# Reshaping a nanobody against an ArsR family regulator

The surface covered by this nanobody ran along a helix, around a turn and onto a second helical stretch of its target, an ArsR family transcriptional regulator from Cohaesibacter marisflavi. It mixed hydrophobic side chains with charged ones.

The target sequence: MFAALSSPVRLRILLWLLEPRAHFPEQQDGDLVDDGVCVGFITEKIGLTQPTVSAHMKKLAEAELVTSKRIGNWIFYRPQRKKLKILGNWLLCAADNSSVENSTK

The starting nanobody: QVQLVESGGGLVQPGGSLRLSCAASGFTFSKTEMNWYRQVPGQGLEWVTSIFASGIILYADSVKGRFTVSRDNPKSTVSLQMNSLKPEDTGVYYCMADLGSQGGGKHWGQGTQVTVSS

Computed backbone of the complex, before any changes:
């Protein structure tokens, strides 16, 4: 998980996927939120080669930060929001060096 | 009419500092991802940093620790403080606004030249 997040490229892609309507045009083949963002739009937006983007997406998927879905001939990526919430809560708890705080916010 | 105007470029010695500014108009600045890119001589555009509407900031590894991006939403400006400059930082620096699906995608400024040379 942390190795996947060590790349600014992967972090940038992940942040876009978390607010996909703010960053990508509407898709013909799937909904940006419900189905995810097609790899073609991710490739165009980041400006890297498709093999490079596919390698980054594979690392994010292996870390369970995104899931993939095939619709027709296209691959769509969604962020794993529950996994990200679990990571965020863990970091907050770890930063609390005593039992003084809890993660109520 | 979306408009982005960069300023603050110049010639500086290695180890020096510059502060770039980008004045924005024609869109809802406070809700917009703002970015800095640079055109390195002989190469394509290189992403430098992003500052998201949420306040989350990302840096390319090559500038992390040396550059600091900030935004001023009331003034619709984004700034890039560049410290410990190196010759490889030489290039034309562009401000880019990511307006997404509802705003016509990426909008670019005209660029400002930064030259780091002894």
């Amino acid at each position: 998980m942390f190795a996947a997040l060590s790349s600014p490229v992967r972090l940038r892609i992940l942040l876009w996927l978390l607010e996909p309507r703010a960053h990508f045009p509407e898709q013909q083949d799937g909904d940006l939120v419900d189905d995810g963002v097609c790899v073609g739009f991710i490739t165009e937006k980041i400006g890297l080669t498709q093999p490079t983007v596919s390698a980054h997406m594979k690392k994010l998927a292996e870390a369970e930060l995104v899931t993939s879905k095939r619709i027709g001939n296209w691959i769509f990526y969604r962020p794993q929001r529950k996994k990200l919430k679990i990571l965020g809560n863990w970091l907050l708890c770890a930063a609390d060096n005593s039992s003084v705080e809890n993660s109520t916010k | 009419q979306v408009q982005l105007v960069e300023s603050g470029g110049g010639l500086v010695q290695p180890g020096g500092s510059l502060r770039l500014s980008c004045a924005a108009s024609g869109f809802t600045f406070s809700k917009t991802e703002m970015n800095w890119y640079r055109q390195v001589p002989g190469q394509g555009l290189e992403w430098v940093t992003s500052i998201f509407a949420s306040g989350i900031i990302l840096y390319a590894d090559s500038v992390k620790g040396r550059f600091t991006v900030s935004r001023d939403n009331p003034k619709s400006t984004v700034s890039l403080q560049m410290n410990s400059l190196k010759p490889e930082d030489t290039g034309v620096y562009y401000c880019m606004a990511d307006l997404g699906s509802q705003g016509g995608g990426k909008h670019w400024g005209q660029g400002t030249q930064v030259t780091v040379s002894s």

All the structures and effects that follow came from computation, and none from experiment. Residues are numbered sequentially along each chain, not by an antibody scheme. Every swap was in the nanobody, and each variant was compared with the parent, the best design up to that point.

## Asn35Arg/Ser101Thr

We began with Asn35 in CDR1, which hydrogen-bonded to the target's Arg12, and Ser101 in CDR3, which bonded to the backbone of target Arg21 and Phe24 and touched Pro25. Together, the swaps were predicted to be very harmful.

No reliable complex emerged. An arginine facing Arg12 could have caused repulsion, though the two swaps were not separated.

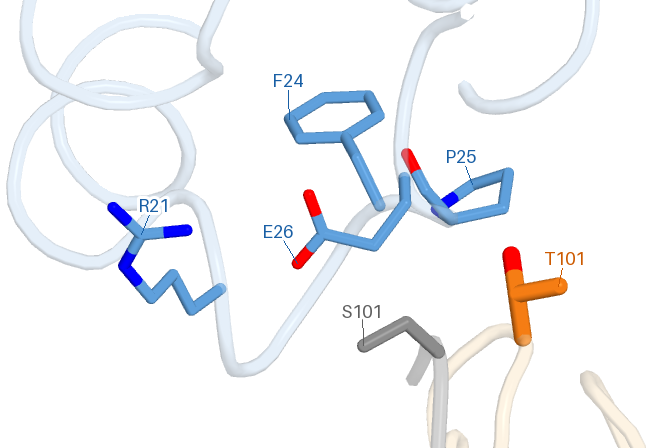
Ser101Thr overlaid on the parent's pose near target Arg21, Phe24, Pro25 and Glu26, with the old side chain gray, the new one orange and the target's residues blue. Only one of the repeated predictions is pictured each time, with dashes for its possible hydrogen bonds; some don't hold up in repeat predictions, and the text doesn't count them.

## Leu58Val

Leu58 in CDR2 rested against the target's Leu11, Arg12 and Leu15. Shortening it was expected to enhance affinity, and this variant became the parent.

Valine kept Leu11 and Arg12 and traded Leu15 for Pro8. Perhaps it fitted the helix more comfortably, but the contacts gave no clear explanation, especially as the binder's Glu33 and Ser50 lost their bonds to Arg12.

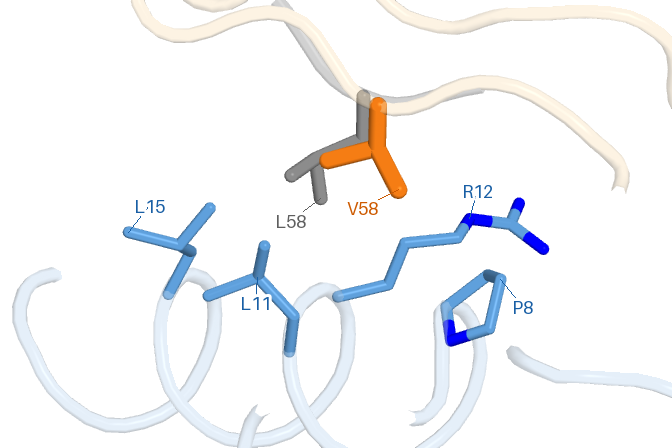
Leu58Val beside target Pro8, Leu11, Arg12 and Leu15.

## Phe52Met/Gly100Tyr

Phe52 in CDR2 lay on the target's Leu15 and Trp16, while Gly100 in CDR3 only grazed Ala22 and His23. This pair was predicted to be very helpful, and both swaps were carried forward.

Met52 touched Leu15 and His23. Tyr100 spread across target Phe24, Pro25, Phe41, Glu44 and Lys45 and hydrogen-bonded to Glu44, while the binder's Glu33 gained a salt bridge to Lys45. A ring covering surface that glycine had left bare was a plausible reason, though methionine may have contributed.

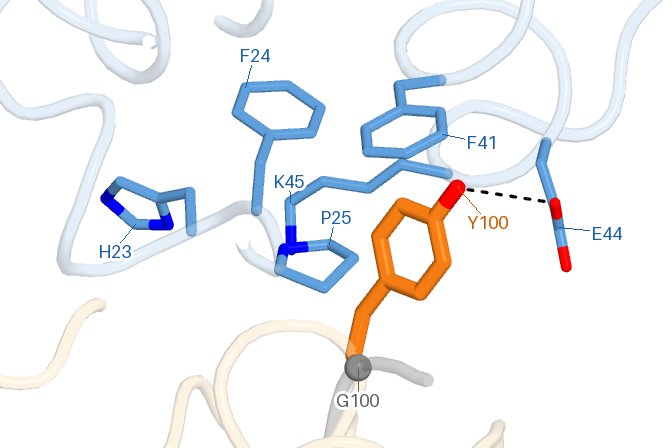
Gly100Tyr, with the old binder overlaid on the new pose, among target His23, Phe24, Pro25, Phe41, Glu44 and Lys45.

## Asp98Arg/Tyr100Leu

In CDR3, Asp98 formed a salt bridge with the target's Lys45, and Tyr100 covered the patch just described. Replacing both was expected to reduce affinity sharply.

The model found no convincing placement for the binder. Reversing the charge beside Lys45 and removing the ring were both possible causes.

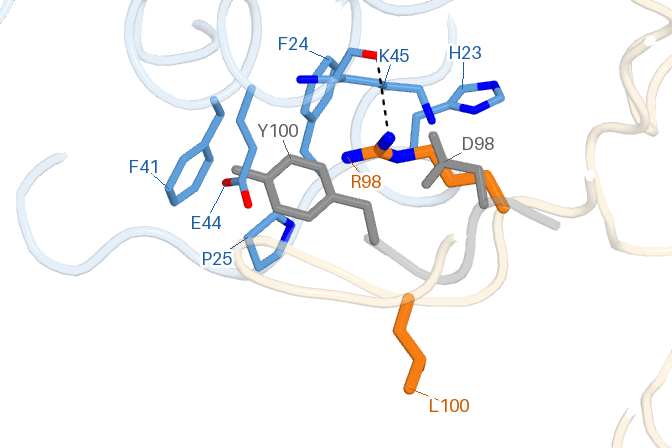
Asp98Arg/Tyr100Leu near target His23, Phe24, Pro25, Phe41, Glu44 and Lys45.

## Ser101Leu

By now Ser101 bonded to the backbone of target Ala22 and nestled against Ala22, His23 and Phe24. Leucine here was predicted to be very harmful.

It touched Ala22 and Phe24 but made no hydrogen bond, and His23 lost contact with binder residues 33, 52 and 101. A branched, greasy side chain may have sat poorly against this turn.

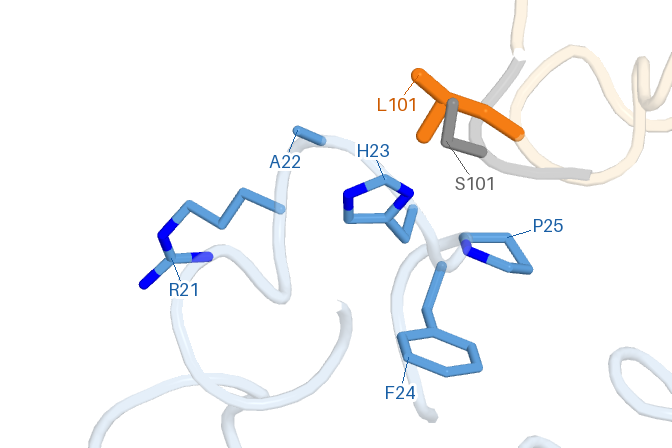
Ser101Leu beside target residues Arg21 through Pro25.

## Lys106Tyr

Lys106 in CDR3 hydrogen-bonded to the backbone of the target's Lys45. With tyrosine in its place, a large reduction in affinity was expected.

The backbone bond survived, but elsewhere Glu33 lost target Lys45, Met52 lost His23 and Tyr100 lost Phe41. The damage may therefore have been indirect, through a shift in how the loops sat.

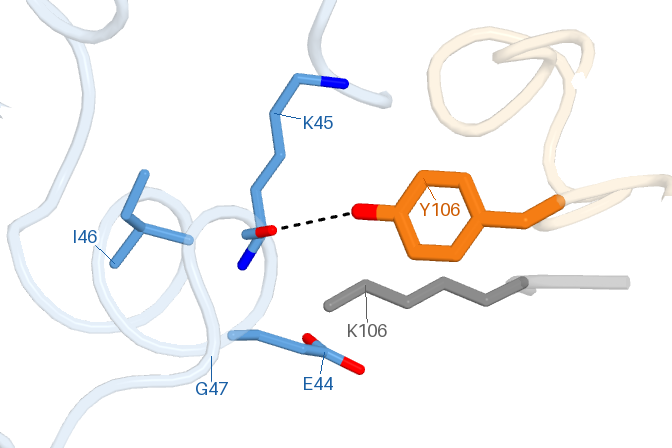
Lys106Tyr near target Glu44, Lys45, Ile46 and Gly47.

## Ser54Phe/Ser101Val

Ser54 in CDR2 scarcely reached the target's Glu19, and Ser101 held the backbone of Ala22. The prediction for this pair was strongly harmful.

Phe54 leaned on Glu19, while Val101 kept serine's packing partners without the hydrogen bond. A hydrophobic ring beside an acid, or valine against the turn, could have been responsible.

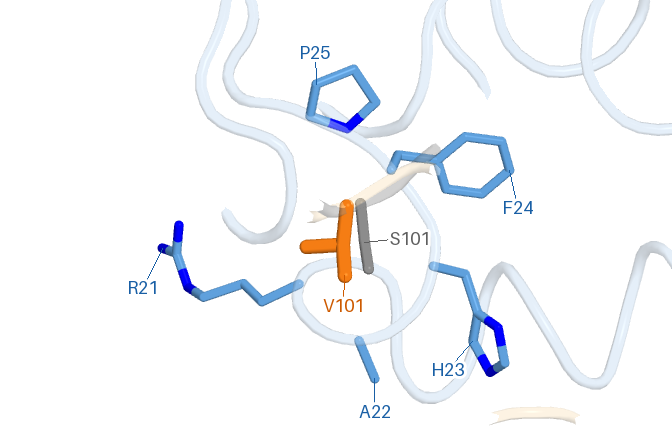
Ser101Val beside target residues Arg21 through Pro25.

## Tyr59Pro/Ser101Val

Here the same swap of Ser101, at the Ala22 turn, came with one at Tyr59, a CDR2 residue that just brushed target Pro8. Affinity was expected to fall steeply.

Pro59 stayed marginal, Val101 again made no hydrogen bond, and the binder's Glu33 and Met52 let go of His23. The shared valine looked suspect, but it was never tried alone, and proline could have strained the backbone.

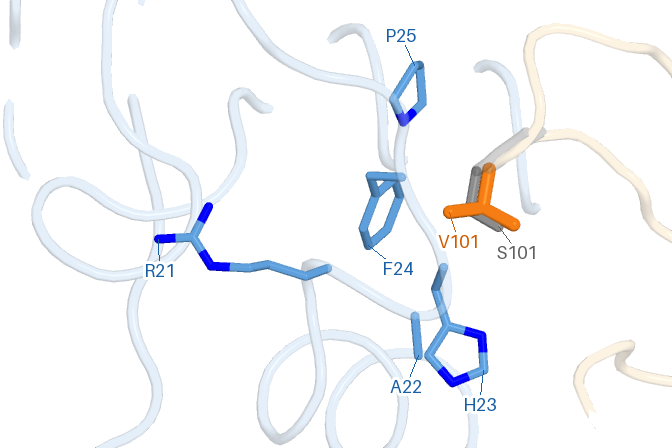
Ser101Val, from the variant with Tyr59Pro, near target Arg21, Ala22, His23, Phe24 and Pro25.

## Ser50Asp

Ser50 in CDR2 had only a slight contact with the target's Arg12 in this parent. Aspartate was predicted to be helpful, and it joined the parent.

Asp50 lay against Arg12 and formed a salt bridge with it. The binder's Asn35 also gained a hydrogen bond to Arg12, and Met52 reached Trp16. Giving the arginine a nearby countercharge probably accounted for the gain.

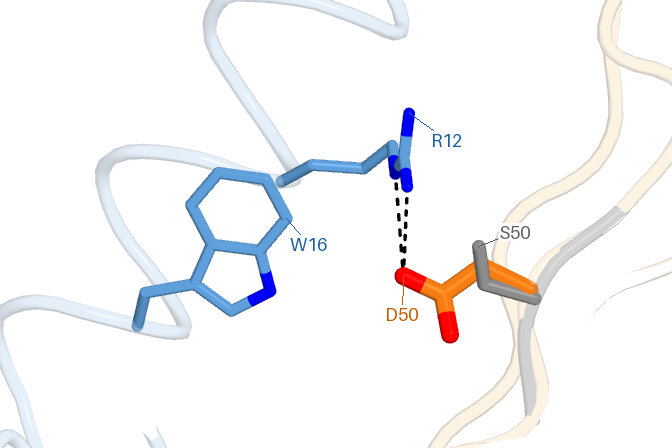
Ser50Asp with target Arg12 and Trp16.

## Glu33Thr/Asp50Leu

Glu33 in CDR1 hydrogen-bonded to target Trp16 and His23 and paired with Lys45, while Asp50 paired with Arg12. Exchanging both acids was expected to reduce affinity greatly.

Thr33 hardly reached His23, Leu50 merely touched Arg12, and Asn35 lost its bond there. Stripping partners from two positive residues probably cost a lot, in unknown shares.

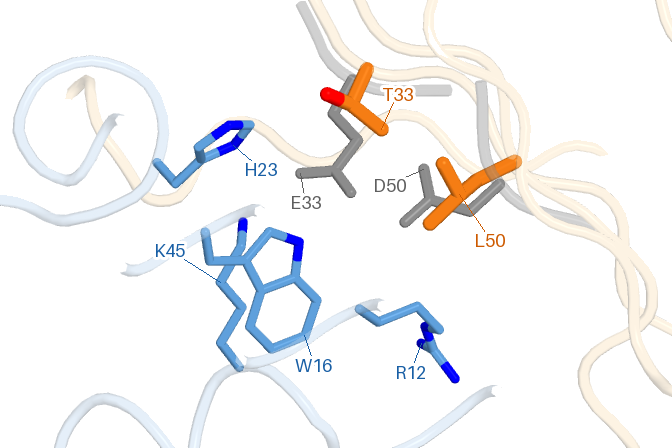
Glu33Thr/Asp50Leu near target Arg12, Trp16, His23 and Lys45.

## Asp50Leu/Val58Lys

Asp50 supplied the salt bridge to target Arg12, and Val58 sat on Pro8, Leu11 and Arg12. This combination was predicted to be severely harmful.

No trustworthy binding arrangement was found. Removing an acid and adding a base beside Arg12, on a partly hydrophobic patch, offered a likely explanation.

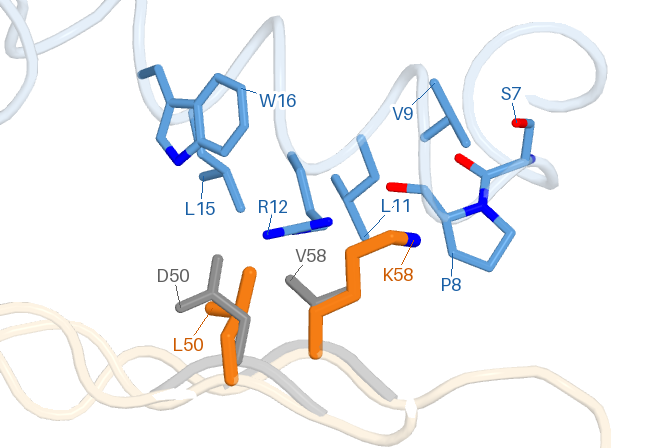
Asp50Leu/Val58Lys overlaid on the parent's pose near target Pro8, Leu11, Arg12, Leu15 and Trp16.

## Ile56Glu/Tyr59Phe

In CDR2, Ile56 touched the target's Leu15, and Tyr59 skimmed Pro8. These swaps were predicted to be harmless, with no real gain, so the parent stayed.

Glu56 still touched Leu15, despite approaching the like charge of target Glu19, and Phe59 remained peripheral. Both positions seemed tolerant, unless their effects cancelled.

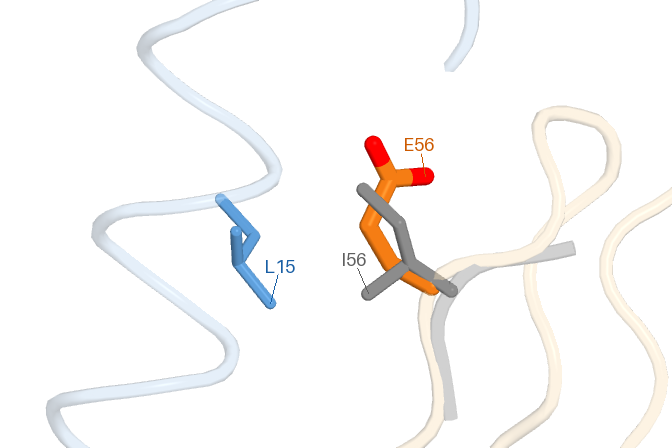
Ile56Glu beside target Leu15.

## Tyr100Trp

Tyr100 lay across the target patch around Phe24 and Phe41, with a hydrogen bond to Glu44. Tryptophan was expected to leave affinity about the same, and was not kept.

It covered the same residues without that bond, suggesting that coverage by a ring mattered more than the hydroxyl.

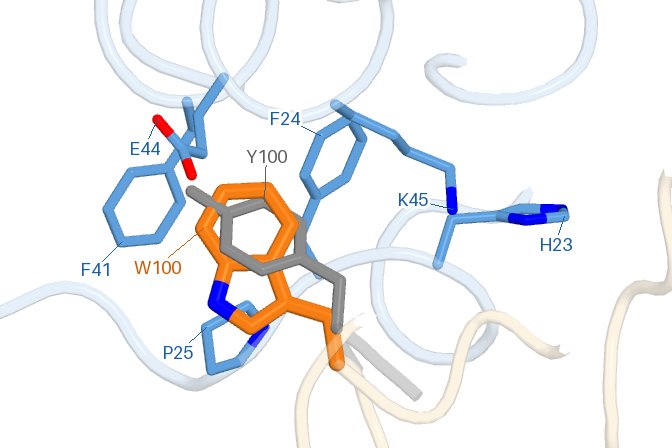
Tyr100Trp among target His23, Phe24, Pro25, Phe41, Glu44 and Lys45.

## Asp50Glu

Next came a longer acid in place of Asp50, the partner of target Arg12. The swap was predicted to be harmless but no better, and aspartate stayed.

Glu50 kept the salt bridge and bonded to Trp16, while the binder's Glu33 and Met52 gave up their Trp16 contacts. Charge apparently counted for more than length.

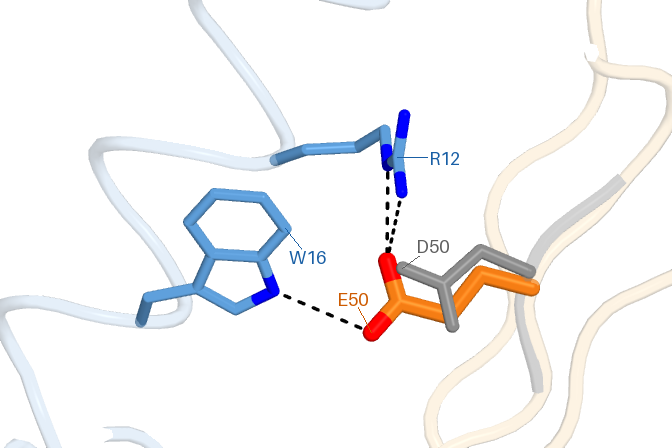
Asp50Glu with target Arg12 and Trp16.

## Glu33Tyr/Asp98Glu

Glu33 and Asp98 both paired with the target's Lys45, and Glu33 also bonded to Trp16 and His23. Changing them together was expected to reduce affinity substantially.

Tyr33 packed against both rings and kept the Trp16 bond, but could not form a salt bridge. Glu98 kept its bridge and bonded to His23. Elsewhere, Asn35 lost Arg12, Met52 lost Trp16 and Tyr100 lost Phe41. Lost charge or a shifted interface may have outweighed the new contacts.

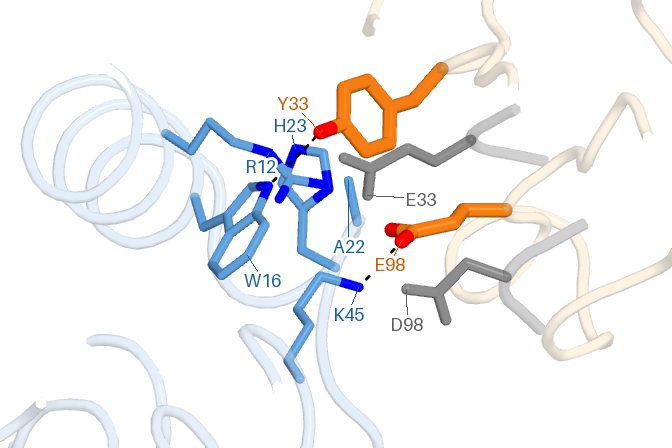
Glu33Tyr/Asp98Glu near target Arg12, Trp16, Ala22, His23 and Lys45.

## Asp50Glu/Tyr100Phe

This variant altered both Asp50, paired with target Arg12, and Tyr100, bonded to Glu44 on the Phe24 patch. Little change in affinity was expected, and the parent was retained.

Glu50 behaved as before, and Phe100 preserved the packing without a hydroxyl. Again, an acid and an aromatic ring seemed sufficient.

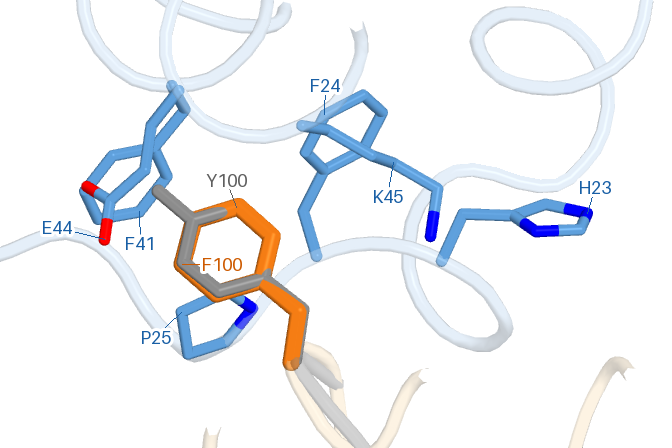
Tyr100Phe among target His23, Phe24, Pro25, Phe41, Glu44 and Lys45.

## Asp50Lys

Asp50, still bridging to the target's Arg12, was then given the opposite charge. Lysine was predicted to be very harmful.

The binder no longer docked with any confidence. As the only swap, it pointed clearly to position 50, most likely through repulsion from Arg12.

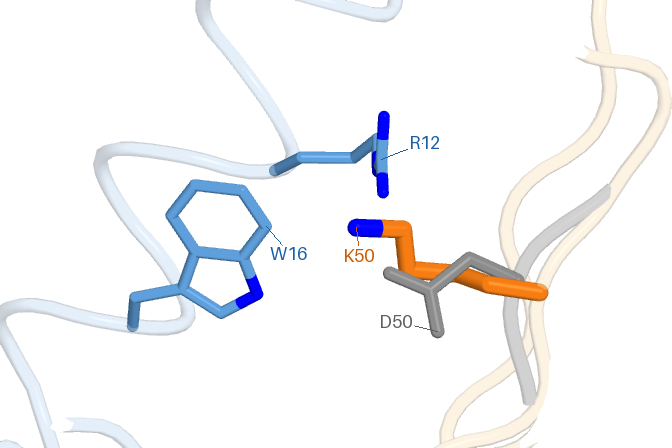
Asp50Lys overlaid on the parent's pose near target Arg12 and Trp16.

## Ser101Leu with Asp50 present

In the current parent, Ser101 bonded to the backbone of target Ala22 and touched His23 and Phe24. Leucine was expected to reduce affinity, though less severely than before.

Once more it touched Ala22 and Phe24 while losing the bond and His23, consistent with a poor fit at the turn.

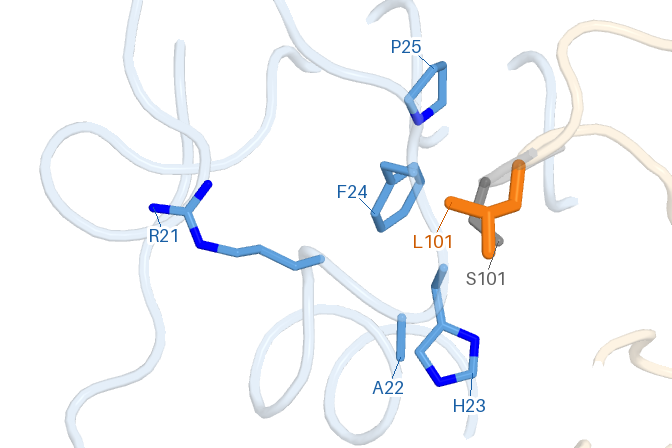
Ser101Leu near target Arg21, Ala22, His23, Phe24 and Pro25.

## Ser101Tyr

The same serine, bonded to target Ala22 and touching His23 and Phe24, was also exchanged for tyrosine. This was predicted to be harmless, without improving on the parent.

Tyr101 lay against Ala22 and His23 with no backbone bond. Neither bulk nor the missing bond alone, then, could explain leucine's result. Shape, or keeping contact with His23, may have mattered, but the contacts did not settle it.

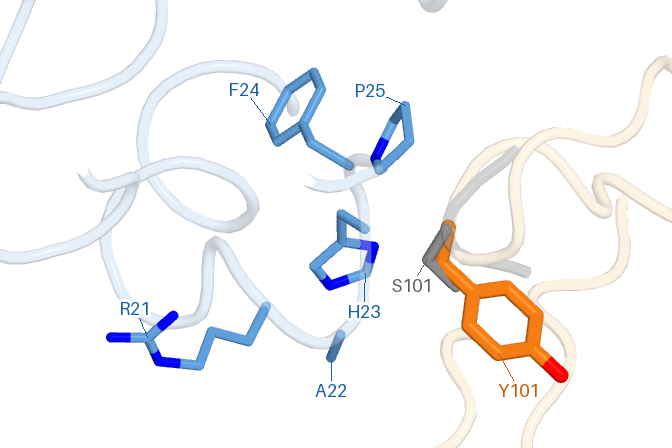
Ser101Tyr beside target residues Arg21 through Pro25.

## Ser50Asp/Phe52Met/Leu58Val/Gly100Tyr

The best design carried these four swaps. Its interface was modelled with confidence, and it was expected to have much higher affinity than the starting nanobody.

Its sequence: QVQLVESGGGLVQPGGSLRLSCAASGFTFSKTEMNWYRQVPGQGLEWVTDIMASGIIVYADSVKGRFTVSRDNPKSTVSLQMNSLKPEDTGVYYCMADLYSQGGGKHWGQGTQVTVSS

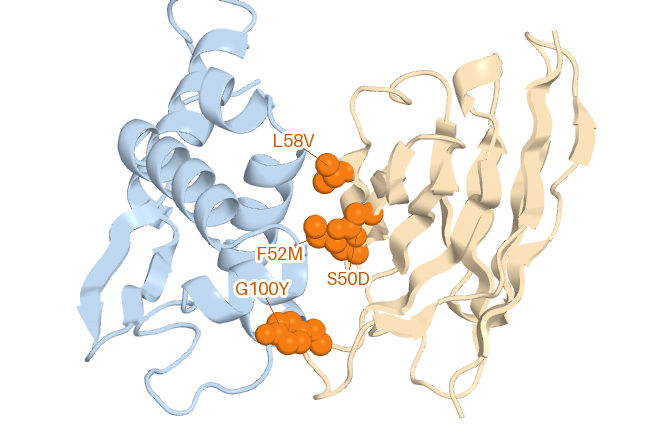
The final complex, with the target pale blue, the binder pale orange and the side chains that differ from the start as orange spheres.

## What this target wanted

The predictions favored acids facing the target's two positive anchors. Arg12 was best served by aspartate or glutamate at binder position 50, supported by Asn35. Lys45 paired with Glu33 and Asp98, although those two were only ever changed alongside another residue.

They also favored an aromatic ring at binder position 100, over target Phe24, Pro25 and Phe41, with tyrosine, tryptophan and phenylalanine about equal. Along the target helix from Pro8 to Trp16, the binder's Trp47, Met52 and Val58 supplied hydrophobic packing, with valine preferred to leucine at 58. Serine or tyrosine suited position 101, and lysine was preferred to tyrosine at 106.

The computed results argued against positive charge near Arg12, against removing the binder's acids, and against leucine, and possibly valine, at position 101.